Designing a minibinder against bacterial D-xylose 1-dehydrogenase

The target is D-xylose 1-dehydrogenase, a bacterial enzyme that oxidizes the sugar xylose. The site lies mainly on a helix and a neighboring strand, where acidic side chains sit among hydrophobic ones, with basic residues nearby.

Target sequence: MNRVKDKVALVTGAALGLGRAAALMLAAEGARVAVTDMNEVEGAAVVDAIMNAGGEAIFFKHDVASAEDWSRVVASTVRRFGGLDILVNNAGVALSANIEATTLEQWRWLMSINLDGVFIGIREAVAVVKARGGSVINLSSIEGLIGDPNLAAYNASKGGVRILTKSAALHCAKAGYKIRVNSIHPGYIWTPMVENFLKAQADPAAAKAATEALHPLGHLGEPDDIAFGVLYLASDESKFITGAELVIDGGYTAQ

Starting sequence of the 87-residue binder: MKMGVELSTSKKTGSKVLIVKDLDEDPNNPDGIIYIVVNLKGKFRVISADPVKSFDTVEDLKKFIEEDEKLKAAQQQSADLFLELWQ

The predicted pose of the binder on its target:
Amino acid sequence: MNRVKDKVALVTGAALGLGRAAALMLAAEGARVAVTDMNEVEGAAVVDAIMNAGGEAIFFKHDVASAEDWSRVVASTVRRFGGLDILVNNAGVALSANIEATTLEQWRWLMSINLDGVFIGIREAVAVVKARGGSVINLSSIEGLIGDPNLAAYNASKGGVRILTKSAALHCAKAGYKIRVNSIHPGYIWTPMVENFLKAQADPAAAKAATEALHPLGHLGEPDDIAFGVLYLASDESKFITGAELVIDGGYTAQ
Amino acid sequence: MKMGVELSTSKKTGSKVLIVKDLDEDPNNPDGIIYIVVNLKGKFRVISADPVKSFDTVEDLKKFIEEDEKLKAAQQQSADLFLELWQ
Repeated sequence: MNRVKDKVALVTGAALGLGRAAALMLAAEGARVAVTDMNEVEGAAVVDAIMNAGGEAIFFKHDVASAEDWSRVVASTVRRFGGLDILVNNAGVALSANIEATTLEQWRWLMSINLDGVFIGIREAVAVVKARGGSVINLSSIEGLIGDPNLAAYNASKGGVRILTKSAALHCAKAGYKIRVNSIHPGYIWTPMVENFLKAQADPAAAKAATEALHPLGHLGEPDDIAFGVLYLASDESKFITGAELVIDGGYTAQ
Repeated sequence: MKMGVELSTSKKTGSKVLIVKDLDEDPNNPDGIIYIVVNLKGKFRVISADPVKSFDTVEDLKKFIEEDEKLKAAQQQSADLFLELWQ
């Protein structure tokens, strides 16, 4: 298929879950991939899997809340692969806490990763990509579109990602940079993050069934359901799409 | 040369992953990671190499290790972990 042939992609949070699926799919479609994560073991395993499938990748340990880490990782990607064309801002954390229960420390921690990390990543990517153009894909959530009383900080961060995406997209267009910036809004996808969330419930099987029922298609998504959206937005097929929201949620927010 | 060596198994793939760190400070490598070696079902990769190096046998990997002073030092300091890497 080669839908992103010879493009250079950097994927954050790429060791597991949606980031892993995105990294694998971009590589399978011809990209050279910088797999970045705090998890060295699973990150290395993703690179090995890409290489076993005939692709090209490298691993960088990456704390997305650190501007110093971003600078190093972007420079190293450019040095290794000769440029940067695709940024997937996927790294994120979840916190189940309502507006009264969320501490300022928890808020700052979550915001530093979910929102600051995306902001720093966009800024670093634009500096490198603006001469040739490219695509920035930010993982938001259905929780960036609708509220949940038990997800105060998460809602704020993912809503922030959604609107920041539009600001960055409009700036790049006005500046004449050939950089598109879009957000993806997953429903509940079967990942380690969601699995851990459900396991923390009093009755995990009942919680899973209830969560599945919130999606009109009747089940949780799979990581590849999101990875295809990432691939589309990364490819030239989406060349007229910027500042947009791609909702991949099994009908969750349509109702 | 003081080398830190850790060996773990990927839960996603079953790959054995050996991580070698230079425990002396290096401002250009703040994580200290100098090598990541992966084994999945007898296929070895040095992920950190530029380019990534692949080896189909443990004998070929051992030749690569012996030609690299830091990897050789790491093996000498943690021989049991390297033995576990290639079983």

All structures and binding effects here are model predictions, and experiments might show something different. Each candidate carries one or more substitutions in the binder and is compared with the parent, the best design up to that point.

1. The first candidate is S15N, in the binder's second strand, where the serine only grazes target D48. The variant is predicted to be a much worse binder than the parent, and no reliable bound arrangement emerges. So light a contact does not explain so large a loss.

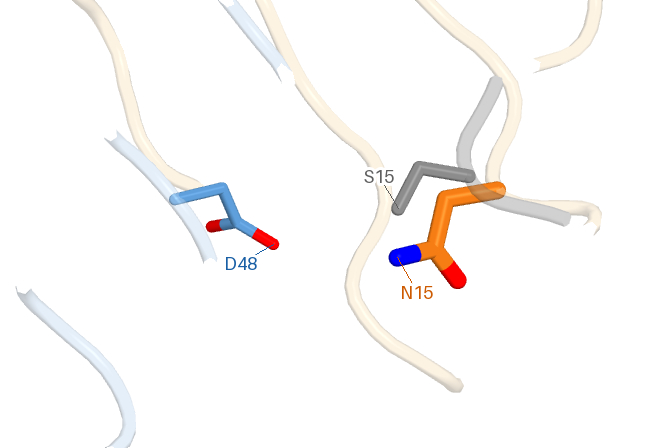
S15N near target D48, overlaid on the parent's pose, with the old side chain gray, the new one orange and target residues blue. Here and below, any dashes link polar atoms that lie close in one sampled model; the discussion ignores those that don't recur across predictions.

2. K21Y replaces a second-strand lysine that forms a salt bridge with target E40 but also lies near the like charge of target K61. With this substitution, predicted affinity falls sharply, and the binder has no dependable placement. Tyrosine removes both the attraction and the repulsion, so the lost charge pair may matter, or the ring may simply fit badly.

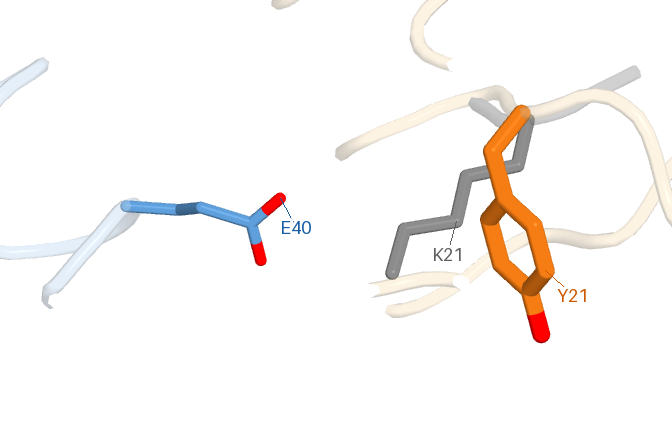
K21Y beside target E40, overlaid on the parent's pose.

3. V38N changes a third-strand valine that rests against target D48. If it is made, binding is likely to be far poorer, and the modelled complex becomes uncertain. Valine favors strands and offers a compact nonpolar surface, and the polar asparagine probably serves less well on both counts.

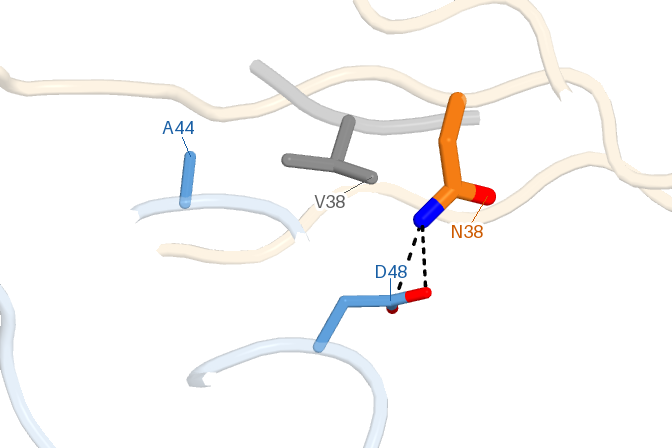
V38N with target A44 and D48.

4. K43Y falls in the fourth strand, at a lysine that just brushes target N52. Carrying it, the binder is expected to be much weaker than the parent, with no trustworthy position on the target. The lysine's marginal contact offers little explanation.

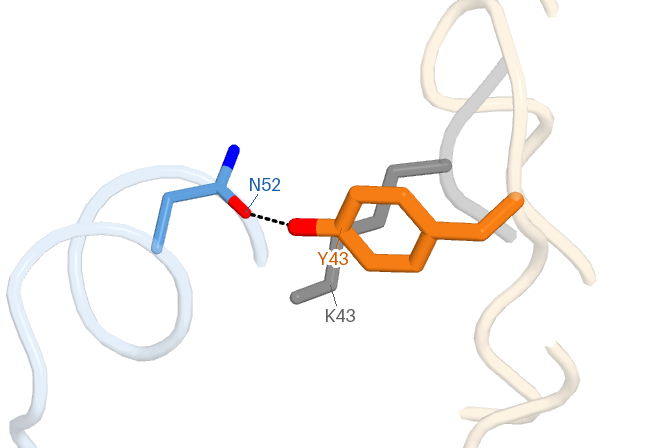
K43Y with target N52.

5. I47A shortens a fourth-strand isoleucine that packs against target V47 and D48. Once it is made, the binder is predicted to grip far more loosely than the parent, and its docking is unresolved. Alanine likely leaves a gap where the larger hydrophobic side chain met the target helix.

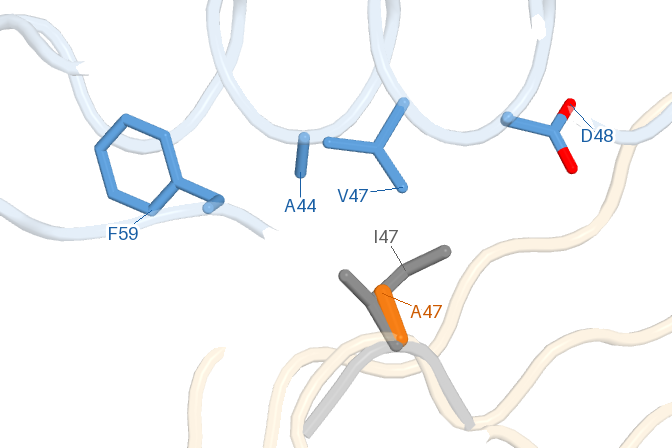
I47A overlaid on the parent's pose, with target A44, V47, D48 and F59.

6. V38R/D50N alters the valine lying against target D48 and a loop aspartate that packs and forms a salt bridge with target R80. This variant is computed to be a far worse binder than the parent, without a credible bound pose. Arginine could in principle pair with D48 but may be too bulky here, while asparagine gives up the charge that attracts R80. The two effects cannot be separated.

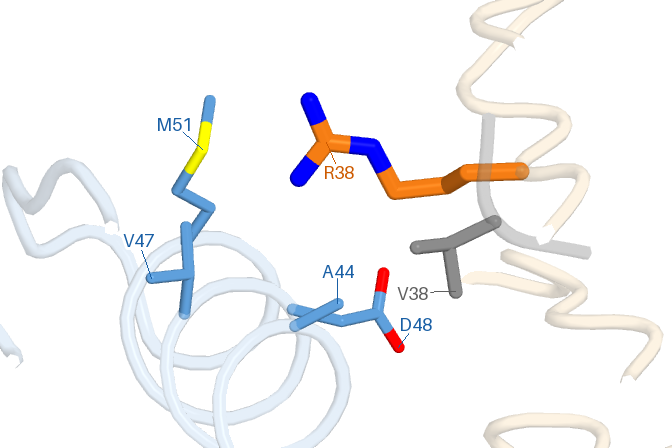
V38R with target A44, V47, D48 and M51.

7. K12T replaces a loop lysine that leans on target L16 and R20. With this change, affinity is predicted to increase. The threonine loses the L16 contact, stays against R20 and gains a hydrogen bond to target E42. That bond may account for the gain, as may removing a positive charge from beside an arginine. The K12T design becomes the parent.

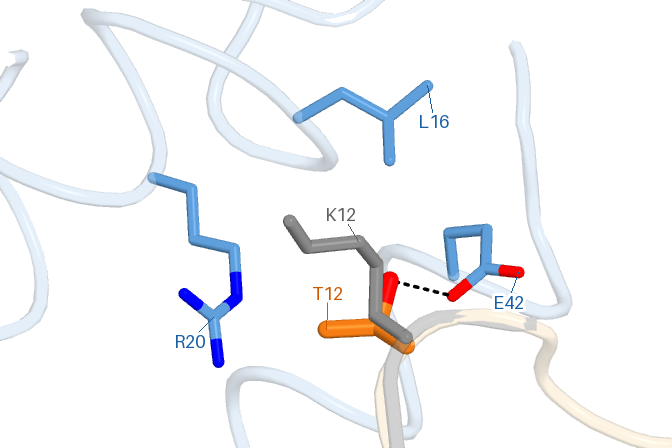
K12T with target L16, R20 and E42.

8. N28R/N29D changes adjacent loop asparagines, of which N28 skims target R72 and N29 has no lasting target contact. If both substitutions are made, modelled binding is much poorer, and the binder cannot be placed with confidence. A new arginine near R72 could be repelled, but this pair alone cannot show which change is responsible.

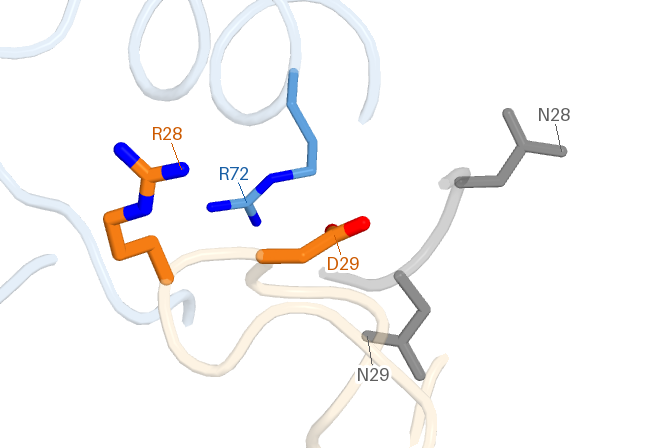
N28R/N29D near target R72, overlaid on the parent's pose.

9. N29D now appears alone, at the loop position with no regular partner on the target. Carrying it, the binder is predicted to be weaker than the parent. The aspartate makes no persistent contact either, while the salt bridge from binder K21 to target E40 disappears, so the effect may be indirect. The loss is milder than in the previous candidate, which suggests that N28R adds harm of its own there.

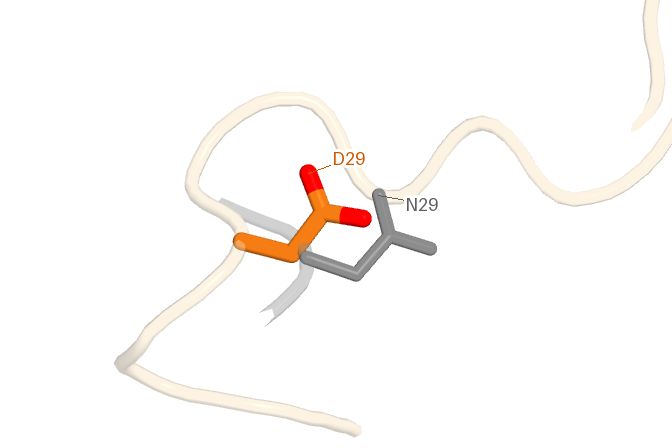
N29D, with no target residue close enough to be drawn.

10. V17A trims a second-strand valine that packs against target V41. Once it is made, the binder is expected to hold the target much more loosely than the parent does, and no convincing complex forms in the model. Alanine is probably too short to preserve this hydrophobic contact.

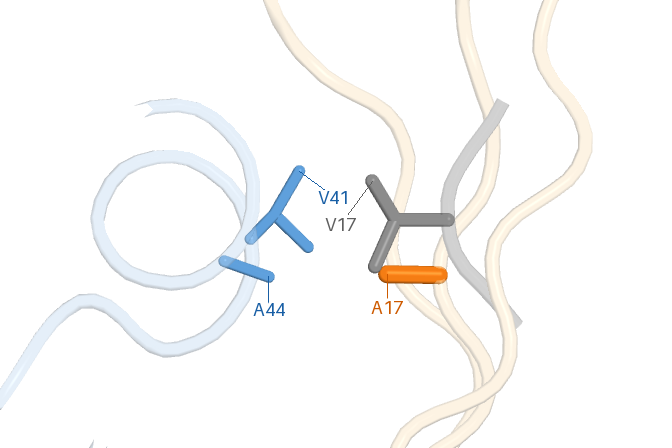
V17A with target V41 and A44.

11. K11Y changes a loop lysine that hydrogen-bonds to target E42 through the backbone. The variant is predicted to be a much worse binder than the parent, with its position on the target in doubt. Tyrosine has the same backbone atoms, so the bond alone does not explain this. The ring might disturb the loop, or the positive charge might be useful near E42.

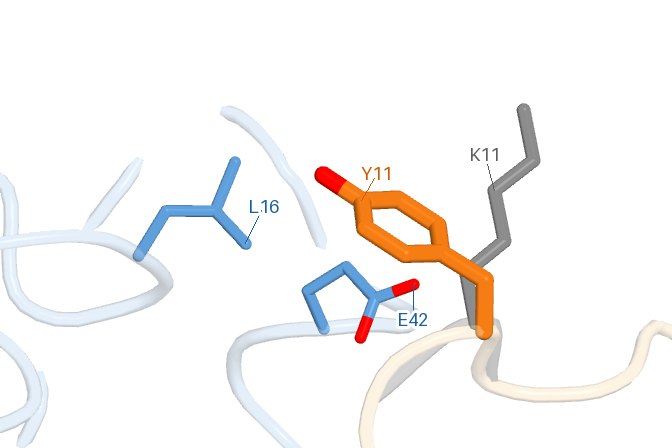
K11Y with target L16 and E42.

12. G32D/R45Y alters a loop glycine with no steady target contact and a fourth-strand arginine. The arginine forms a salt bridge with target D48, packs against target M51 and N52, and hydrogen-bonds to N52. With this pair, computed affinity drops steeply, and the binding mode is unresolved. Tyrosine cannot keep the salt bridge, which is a plausible cause, but losing glycine could also strain the loop.

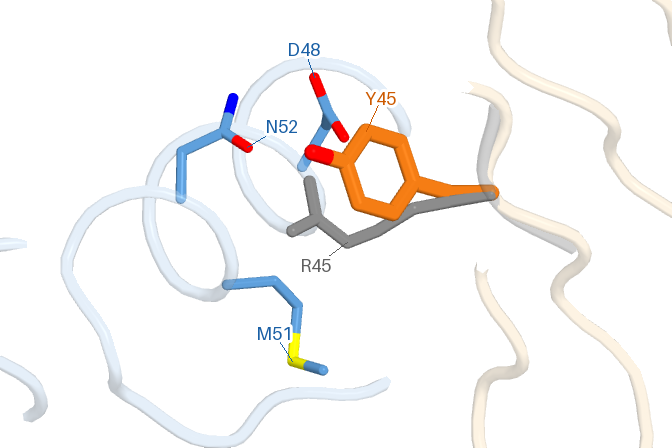
R45Y overlaid on the parent's pose, with target D48, M51 and N52.

13. D31N neutralizes a loop aspartate that sits against target K61 and forms a salt bridge with target R72. If it is made, binding is likely to be far poorer, with no reliable pose. Asparagine is almost the same size as aspartate, so the negative charge is probably what suits this basic patch.

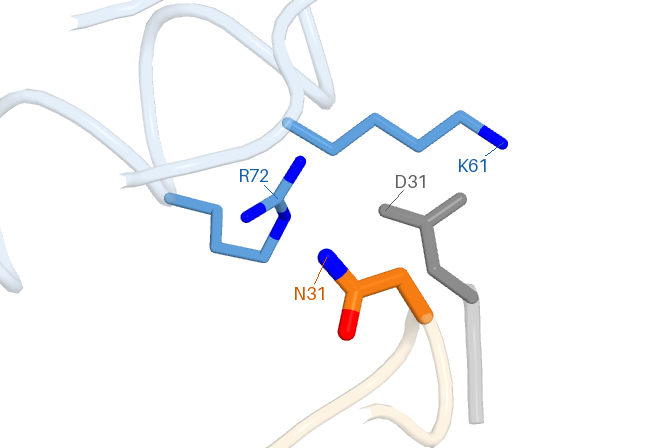
D31N with target K61 and R72.

14. S10Q/V38E replaces a first-strand serine that hydrogen-bonds to target E42, along with the valine against target D48. Carrying both, the binder is predicted to be much weaker than the parent, and its placement is uncertain. Glutamine may be too long for the serine's bond, and glutamate brings a like charge toward D48. Neither is isolated, though all candidates that replace V38 with a polar or charged residue fare badly.

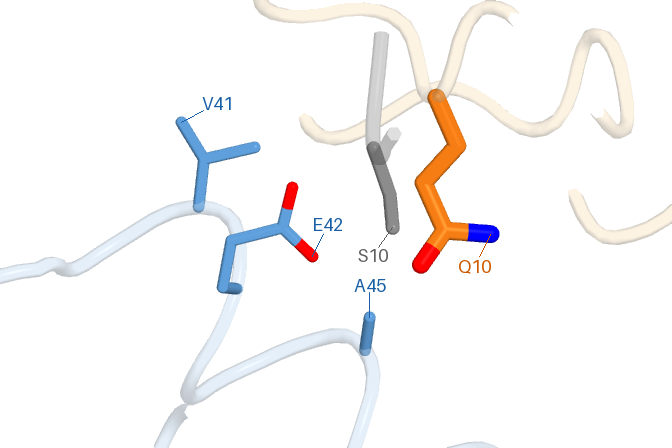
S10Q overlaid on the parent's pose, with target V41, E42 and A45.

15. D50E/P51S changes the loop aspartate that packs and forms a salt bridge with target R80, and the adjoining proline, which barely reaches R80. Once both are made, the binder is predicted to grip far more tightly than the parent. Binder E50 makes a backbone hydrogen bond to R80 in place of the earlier contacts, and binder S51 lightly touches target I58 and R80.

Nearby, binder V52 gains packing against target I58, and binder R45 now packs against target D48 instead of N52. Binder K21 loses both its salt bridge with target E40 and its closeness to target K61, so that bridge is evidently not essential in the model. The loop may be settling into a better fit, but neither substitution can take the credit alone. Both are carried forward.

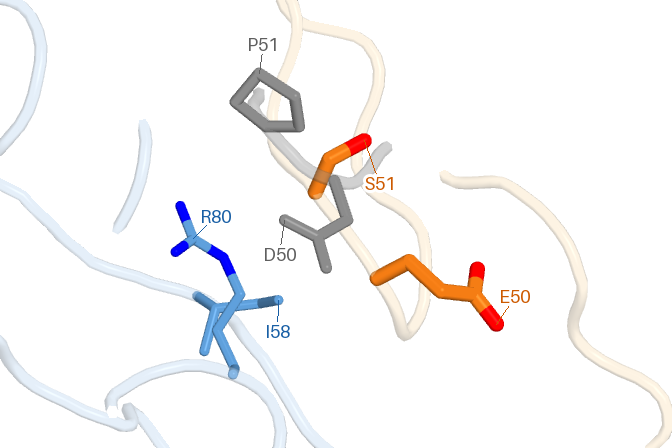
D50E/P51S with target I58 and R80.

The best design overall is K12T/D50E/P51S, which has a confidently modelled interface and is predicted to bind far better than the starting design.

Final sequence: MKMGVELSTSKTTGSKVLIVKDLDEDPNNPDGIIYIVVNLKGKFRVISAESVKSFDTVEDLKKFIEEDEKLKAAQQQSADLFLELWQ

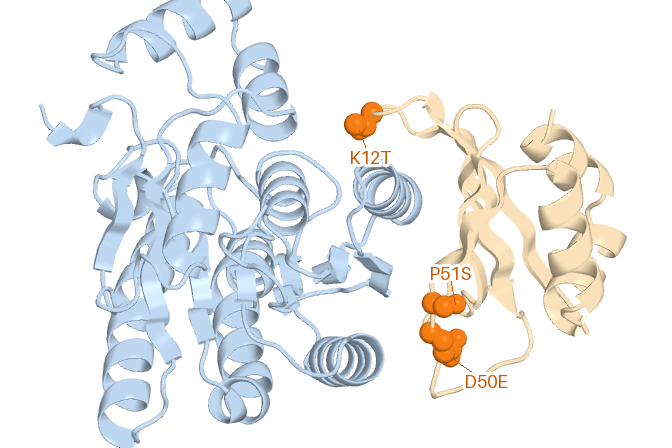
The whole final complex, with the target pale blue, the binder pale orange and side chains that differ from the start as orange spheres.

For this target, the predictions favor a hydrophobic strand face laid against the helix and its neighboring strand. Binder V17 meets target V41, binder V38 meets target A44 and D48, and binder I47 meets target A44 and V47, and these positions appear to need branched nonpolar side chains. Binder I36 against target F59 and binder V52 against target M51 and I58 extend the surface, although neither position is varied here.

Around this core, the predictions favor well-matched polar groups. Binder S10, the backbone at K11 and a threonine at position 12 hydrogen-bond to target E42. Binder R45 pairs with target D48 and hydrogen-bonds to target N52. An acid seems preferred at binder position 31, by the target's basic K61 and R72, though only the K61 contact remains in the final model. Near target R80, the favored binder combination is E50 with S51.

The predictions argue against shrinking the hydrophobic residues to alanine, making position 38 polar or charged, neutralizing D31, and putting tyrosine in place of K11, K21 or K43. Even binder positions with little or no target contact, such as S15 and N29, cannot be assumed free to change.